The binder covered a largely nonpolar stretch of β-sheet on an inositol monophosphatase family protein from Actinomyces, with acidic loops along one side. This 63-residue minibinder laid its second helix across the sheet, while its first helix and N-terminal tail reached the strands near the end of the target chain.

Target sequence: MSAGGGSVTPEPSDGPTSSACLEELLACGVAAVRQAAAFALNPGEELRVEAKAHRNDLVTQVDRGVEERIAGHLEATGVPIHGEEAHRVEDFETYRGRAWVLDPIDGTLNYVATHRDWAISLALVDDGAPTVAVLADPVADRLYTAIRGRGAWVQP

Starting binder: MEEKISDEQREKLIQRAERILEEIANGKASPEKVAALYSVLLIISAAVNNDDSFMEKIRKKLK

Backbone model:
């Protein structure tokens, strides 16, 4: 058994801002969000709802579970994650590097009350500007992706 | 099987961005909400860039 030769071997570019690097980070983000979306659709137990700063600012164990799952999946990227619950980039508003930023359940009130019109939102920001986006609408079975300057797509 | 974002899907994304902006204006600004807005806006803006029907119209006018 032999591979077909060695006519194609090196990657063309692999810098942190190259298109190959962003495509790899996008793929990681998609995988992270997909497994977290599956959990959010079927968390396996009753919701435990808490009010945060005021009554309409809700959180559940699903928000925390989504954040934990995505953060765990993205750890291998070496890019820090800023989440809502347990994960934080210090001085995020002045942070100049790359970071994942996560809203684990955008629309937690809707998640709890109607079970629709909520989303999982993940972005890769670099020097304060978004470069990769992954947005899941799991009830609609849609996952939206984008890379700055390259286009946007949707898939089930 | 990735597809281009339809006009209907884009309109729903715009509506989501509007809801996030209302939350921010009503005092729920946080880095997470700003990130959610960044995600939606990046998707909307990138979808305009790869709209093949717009590019096809431009090409026809240049002939």
């Amino acid at each position: 058994m032999s591979a077909g030769g060695g006519s194609v071997t090196p990657e063309p570019s692999d810098g942190p801002t190259s298109s190959a690097c962003l495509e790899e980070l996008l793929a990681c983000g998609v995988a992270a969000v997909r497994q977290a979306a599956a959990f959010a659709l079927n968390p396996g137990e009753e919701l435990r709802v808490e009010a945060k700063a005021h009554r309409n600012d809700l959180v559940t164990q699903v928000d925390r579970g989504v954040e934990e799952r995505i953060a765990g999946h993205l750890e291998a990227t070496g890019v820090p994650i800023h989440g809502e619950e347990a994960h934080r980039v210090e001085d995020f508003e002045t942070y100049r590097g790359r970071a994942w930023v996560l809203d684990p359940i955008d629309g937690t009130l809707n998640y709890v009350a109607t079970h629709r019109d909520w989303a999982i939102s993940l972005a890769l920001v670099d020097d304060g500007a978004p470069t990769v986006a992954v947005l899941a609408d799991p009830v609609a079975d849609r996952l939206y992706t984008a890379i700055r300057g390259r286009g946007a797509w949707v898939q089930p | 099987m990735e597809e281009k974002i339809s006009d209907e899907q884009r309109e729903k994304l715009i509506q989501r961005a509007e809801r996030i902006l209302e939350e921010i204006a009503n005092g729920k600004a946080s880095p997470e909400k700003v990130a959610a807005l960044y995600s939606v806006l990046l998707i909307i803006s990138a979808a305009v860039n790869n709209d093949d029907s717009f590019m096809e119209k431009i090409r026809k006018k240049l002939k």

At the outset, the binder's Leu42 and Ile43 rested on the sheet around the target's Ala133, its Ile5 lay against the target's Tyr144 and Trp153, and its Arg16 paired with the target's Asp106. Every structure and every effect on binding described here came from a prediction model, and none was measured. Each variant was compared with its parent, the best design up to that point.

## Variant 1: K12W

Lys12, in the binder's first helix, had no steady contact with the target. The K12W change did not alter the predicted affinity. The tryptophan lay against the target's Leu135, Asp137 and Tyr144, and the binder's Arg16 gained a hydrogen bond to the backbone of the target's Asp117. These additions brought no evident benefit, and the substitution was dropped.

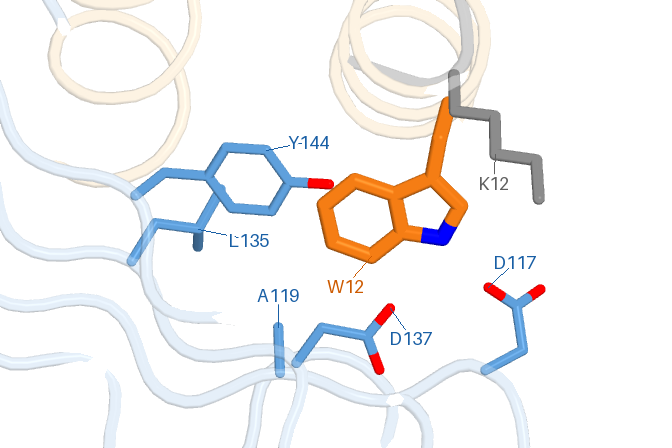
K12W near the target's Leu135, Asp137 and Tyr144, with the old side chain in gray, the new one in orange and target residues in blue. These views use one predicted model apiece and draw its polar contacts as dashes; the discussion ignores those that don't recur across predictions.

## Variant 2: S39A

Ser39, in the binder's second helix, hydrogen-bonded to the backbone of the target's Leu122. Scoring S39A suggested better binding, and it became the parent. Alanine only brushed the target's Leu122, Ala123 and Ala133, while the binder's Ala36 and Val40 gained contacts with the target's Asp103 and Leu135, respectively. Burying a hydroxyl costs it its water partners, so a small nonpolar side chain probably suited this spot better, even without the hydrogen bond.

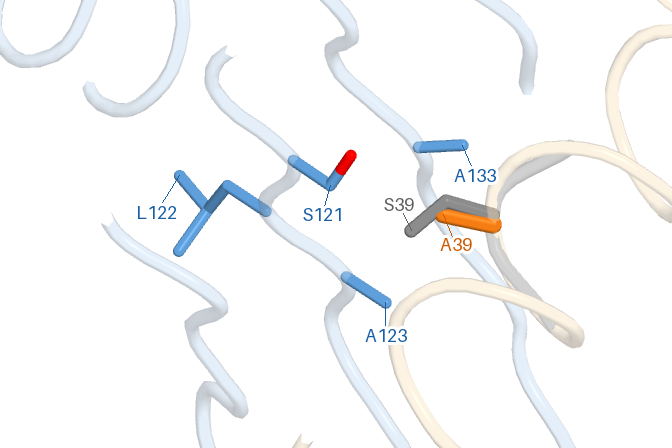
S39A beside the target's Ser121, Leu122, Ala123 and Ala133.

## Variant 3: K12W

The binder's Lys12, still without a steady partner, was replaced in the new parent. The K12W variant was predicted to bind about as well. Tryptophan again covered the target's Leu135, Asp137 and Tyr144, so its placement was reproducible, but it was not kept.

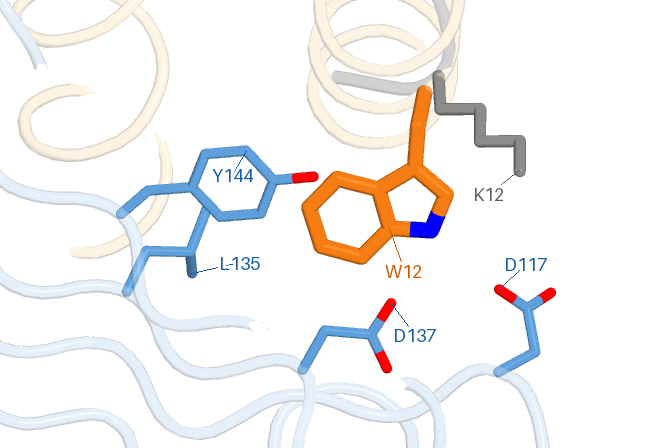
K12W with the target's Asp117, Leu135, Asp137 and Tyr144.

## Variant 4: P31V

Pro31, at the start of the binder's second helix, lay against the target's His82 and Phe92. The P31V form gripped the target more tightly in the model and was carried forward. Valine kept only the His82 contact, while farther along the helix Ile43 regained the target's Leu135. The local contacts did not explain the gain, though removing proline's backbone constraint may have let the helix settle differently.

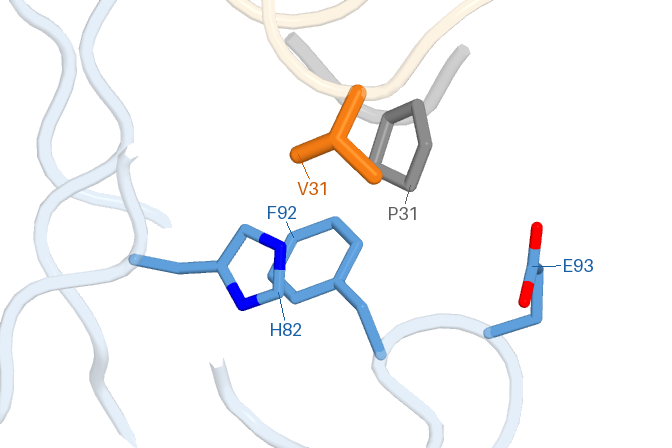
P31V near the target's His82, Phe92 and Glu93.

## Variant 5: E2L/L42I/A47P

Glu2, in the binder's tail, touched the target's Trp153. In the second helix, Leu42 covered the target's Pro130 through Ala133 and Arg148, and Ala47 grazed its Ala152. Together, the E2L/L42I/A47P changes decreased the predicted affinity and were discarded.

Leu2 added the target's Gln155, Ile42 traded Arg148 for Ala146, and Pro47 had no steady contact. The binder's Tyr38 and Val40 also lost interactions. Proline inside a helix removes a backbone hydrogen bond, making it a plausible culprit, but none of the three was tested alone.

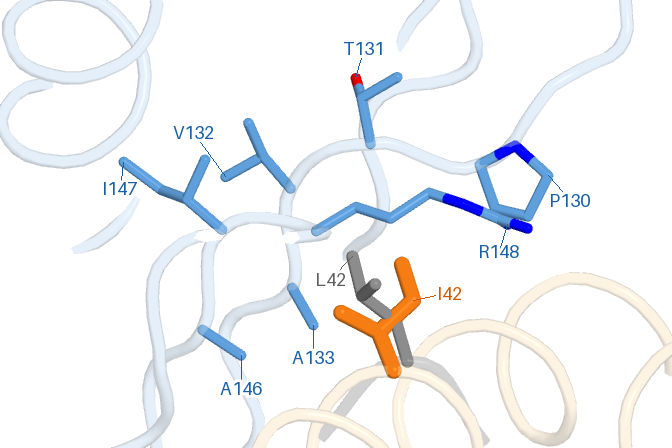
L42I among the target's Pro130, Thr131, Val132, Ala133, Ala146 and Arg148.

## Variant 6: E2K

The binder's Glu2 still rested on the target's Trp153. Scoring E2K pointed to better binding, and this became the parent. Lysine touched both Trp153 and Gln155 without forming a salt bridge, and the binder's Glu32 no longer sat near the target's like-charged Asp57. Both shifts had also occurred with leucine in the previous variant, so they were an incomplete explanation; a positive charge may also have suited this generally acidic target.

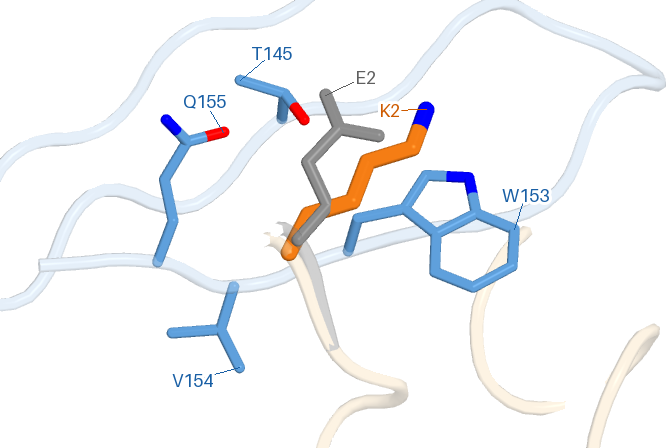
E2K beside the target's Trp153, Val154 and Gln155.

## Variant 7: A29M

Ala29, in the loop between the binder's first two helices, made no steady target contact. The A29M variant was expected to bind about as well as the parent. The longer methionine found no partner either and was not retained.

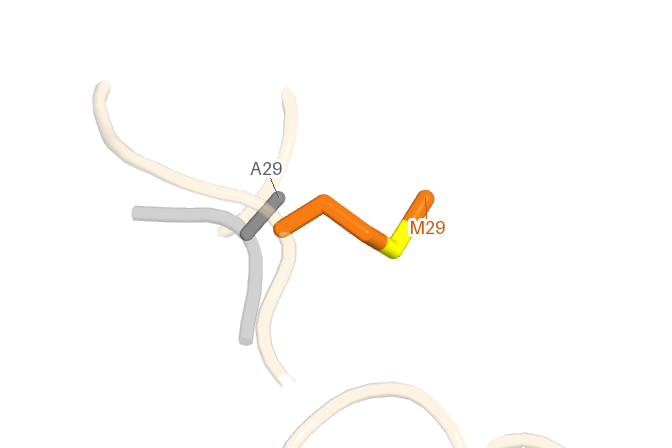
A29M, with no target residue close enough to be drawn.

## Variant 8: Q9I/R16S/K28P

In the binder's first helix, Gln9 lay on the target's Tyr144 and Arg16 formed a salt bridge with its Asp106; the loop residue Lys28 touched the target's His54. The Q9I/R16S/K28P form was predicted to grip far less tightly and was rejected.

Ile9 stayed on Tyr144, but Ser16 and Pro28 made no steady contacts, and the binder's Leu13 and Val40 lost their hold on the sheet. Losing the salt bridge was a likely contributor, although proline could also have distorted the loop, and the effects could not be separated.

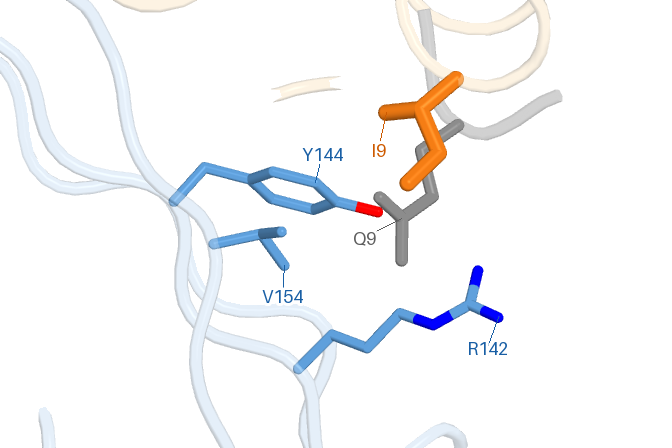
Q9I near the target's Arg142, Tyr144 and Val154.

## Variant 9: A39H

The binder's Ala39 lightly touched the target's Ser121, Leu122, Ala123 and Ala133. The A39H change sharply decreased the predicted affinity and was discarded. The model could no longer place the binder with confidence, so no new contacts could be assigned. An imidazole ring was probably too large where the helix ran so close to the sheet, consistent with alanine outperforming serine.

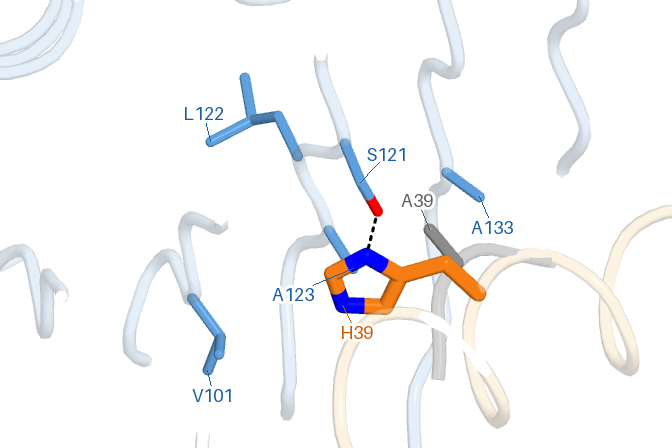
A39H with the target's Val101, Ser121, Leu122, Ala123 and Ala133.

## Variant 10: A36S

Ala36, one turn earlier in the binder's second helix, sat against the target's Asp103. Scoring A36S suggested unchanged binding, and the parent stood. Serine hydrogen-bonded to the target's Asp103 and Ser121, but these bonds may only have repaid the cost of taking the polar groups out of water.

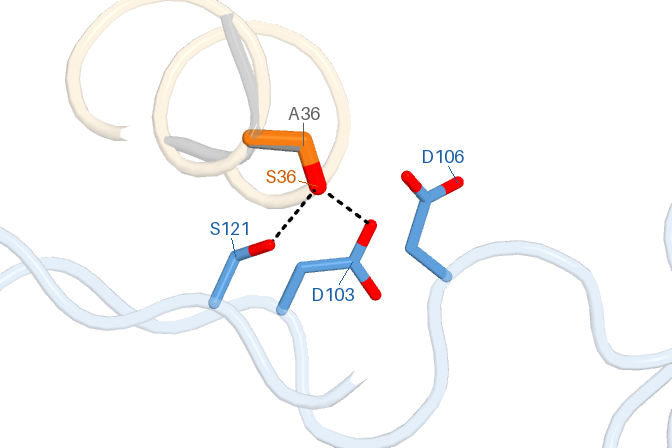
A36S beside the target's Asp103, Asp106 and Ser121.

## Variant 11: K28E/V34M/A46E

The binder's Lys28 touched the target's His54. In its second helix, Val34 touched the target's Phe92, and Ala46 the target's Gly151 and Ala152. The K28E/V34M/A46E variant was predicted to bind better, and all three substitutions were carried forward.

Glu28 and Met34 made no steady contacts. Glu46, however, stretched along the target from Ala146 to Ala152 and hydrogen-bonded to the backbone of Gly149, Arg150 and Gly151. Exposed backbone amides in a turn make good partners for a carboxylate, so this was the likeliest source of the gain, although A46E was never tested alone.

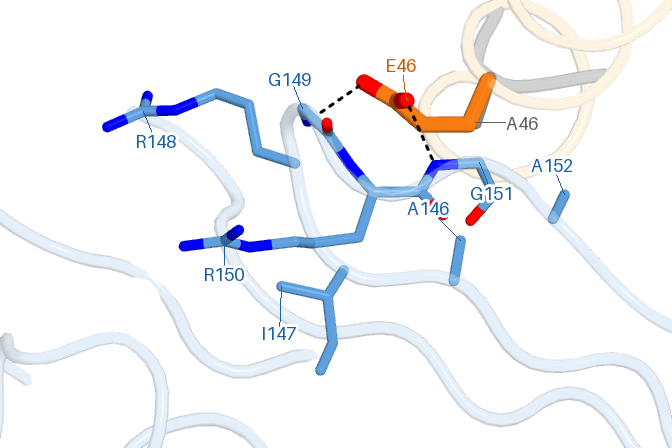
A46E along the target's segment from Ala146 to Ala152.

## Variant 12: K12W/N26A/I58Q

Lys12 and Asn26 in the binder's first helix, and Ile58 in its third, all lacked steady target contacts. The K12W/N26A/I58Q form gripped just as tightly in the model and was set aside. Trp12 returned to its usual patch and hydrogen-bonded to the target's Asp117, which also formed a salt bridge with the binder's Arg16. Ala26 and Gln58 stayed out of the interface.

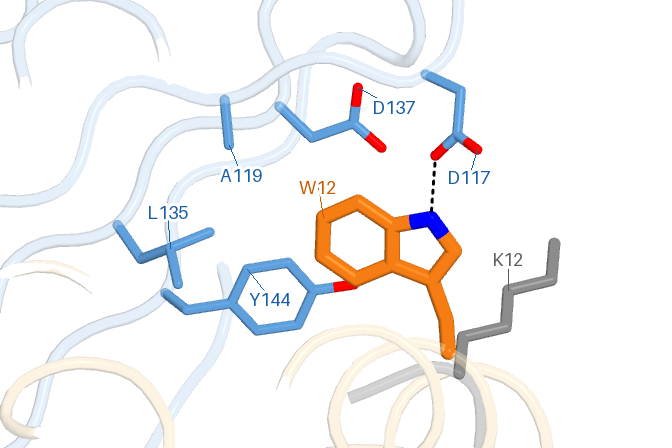
K12W near the target's Asp117, Ala119, Leu135, Asp137 and Tyr144.

## Variant 13: K12W

The binder's uncontacted Lys12 was next replaced alone in the same parent. The K12W change left the predicted affinity essentially unaltered and was not kept. Trp12 and Arg16 made the same new interactions with the target's Asp117, which argued against the two extra substitutions in the previous variant having masked a benefit.

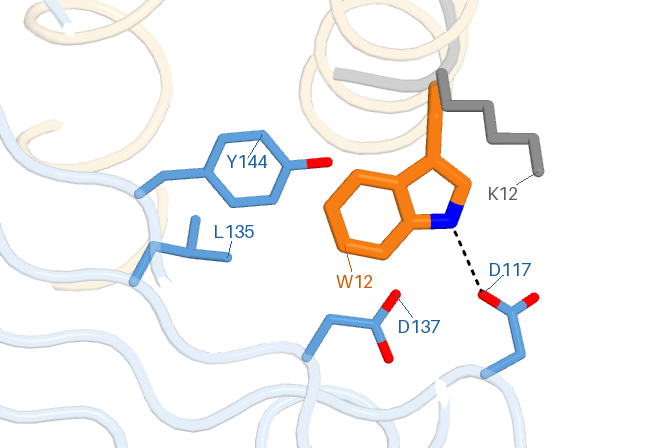
K12W against the target's Asp117, Leu135, Asp137 and Tyr144.

## Variant 14: K63R

Lys63, the binder's last residue, had no steady target contact. Scoring K63R indicated unchanged binding, so the parent remained. Arginine preserved the charge and likewise stayed clear of the target.

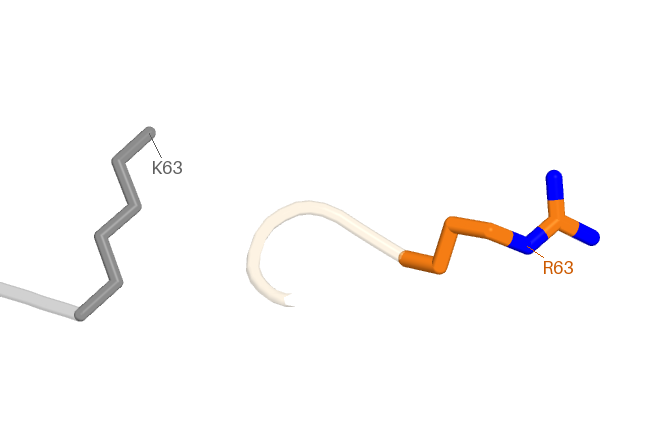
K63R, with the old binder laid onto the new pose and no target residue close enough to be drawn.

## Variant 15: K12W/A29M/K57E

None of the binder's Lys12, Ala29 or third-helix Lys57 touched the target consistently. The K12W/A29M/K57E variant was predicted to bind about as well and was not adopted. Trp12 occupied the same patch, Met29 grazed the target's Val89, and Glu57 touched nothing, which probably explained why its charge reversal was tolerated.

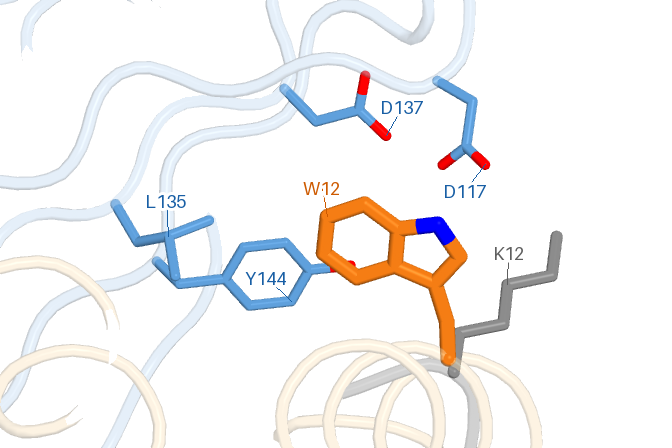
K12W beside the target's Asp117, Leu135, Asp137 and Tyr144.

## Variant 16: K12W/A36S/L42T

In the binder, Lys12 had no steady partner, Ala36 touched the target's Asp103 and Asp106, and Leu42 spanned the target's Pro130 through Ala133, Ala146 and Arg148. The K12W/A36S/L42T form was computed to grip just as tightly, leaving the parent in place.

Trp12 and Ser36 repeated their earlier interactions, while the smaller Thr42 kept only Ala133. Either leucine's broad coverage mattered less than it appeared, or the other substitutions compensated for its loss.

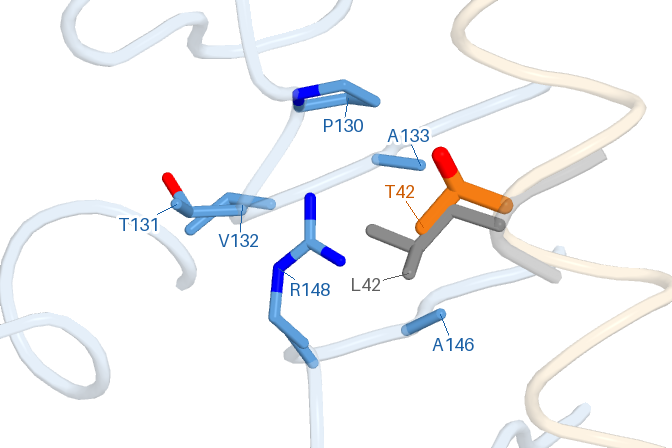
L42T with the target's Pro130, Thr131, Val132, Ala133, Ala146 and Arg148.

## Variant 17: Y38L

Tyr38, in the binder's second helix, lay on the target's Val125 and Pro130. The Y38L change did not alter the expected affinity and was not retained. Leucine kept Pro130 and exchanged Val125 for Phe92, suggesting that this nonpolar patch did not require an aromatic ring.

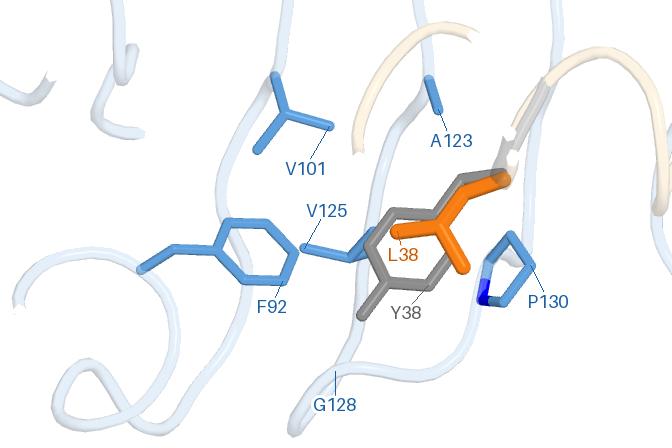
Y38L near the target's Phe92, Val125 and Pro130.

## Variant 18: E46Q

The binder's Glu46 hydrogen-bonded to the backbone of the target's Gly149, Arg150 and Gly151. Scoring E46Q suggested unchanged binding, and glutamate stayed. Glutamine preserved those hydrogen bonds and most of the packing, implying that reach and hydrogen bonding mattered more here than charge.

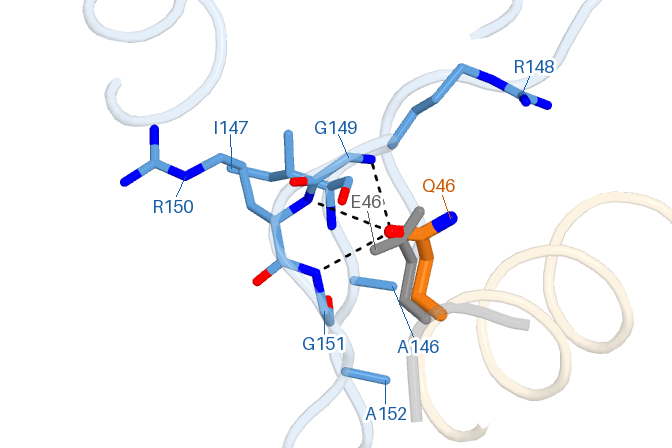
E46Q beside the target's Arg148, Gly149, Arg150 and Gly151.

## The final design and the target's preferences

The best design was variant 11, carrying E2K/K28E/P31V/V34M/S39A/A46E. It was predicted to bind far better than the starting binder, with a confidently modelled interface.

Final binder: MKEKISDEQREKLIQRAERILEEIANGEASVEKMAALYAVLLIISEAVNNDDSFMEKIRKKLK

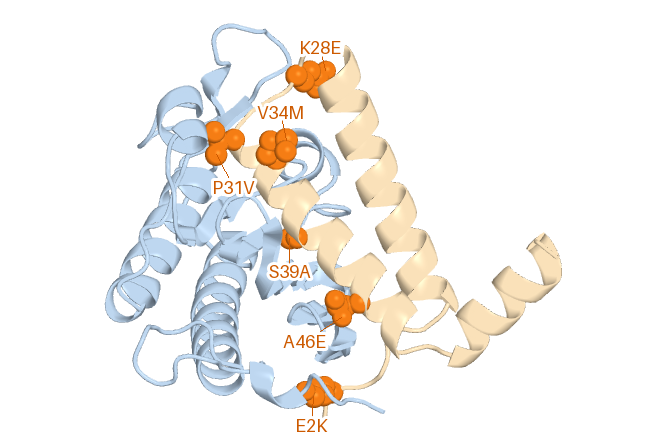
The whole final complex, with the target in pale blue, the binder in pale orange and side chains that differ from the start as orange spheres.

The predictions favored a helix lying close against the target's sheet, with alanine at binder position 39 and room for alanine or serine at 36. The binder's Ala35, Tyr38, Val40, Leu42 and Ile43 supplied the surrounding nonpolar contacts, although leucine served equally at 38 and threonine was tolerated at 42 alongside other changes. At position 46, glutamate or glutamine could engage the backbone of the target's Gly149 to Gly151. Valine was preferred to proline at 31, and lysine to glutamate at 2.

The final model also retained the tail's backbone hydrogen bond to the target's Val154 and the packing of the binder's Ile5, Gln9 and Leu13 on the target's Tyr144. The binder's Arg16 and Arg19 both paired with the target's Asp106, supporting positive charge there.

The clearest thing to avoid was bulk at position 39. Prolines at 28 or 47 and removal of Arg16 were also suspect, though each appeared only in combination. Extra contacts from tryptophan at 12, or changes away from the interface, brought no predicted gain.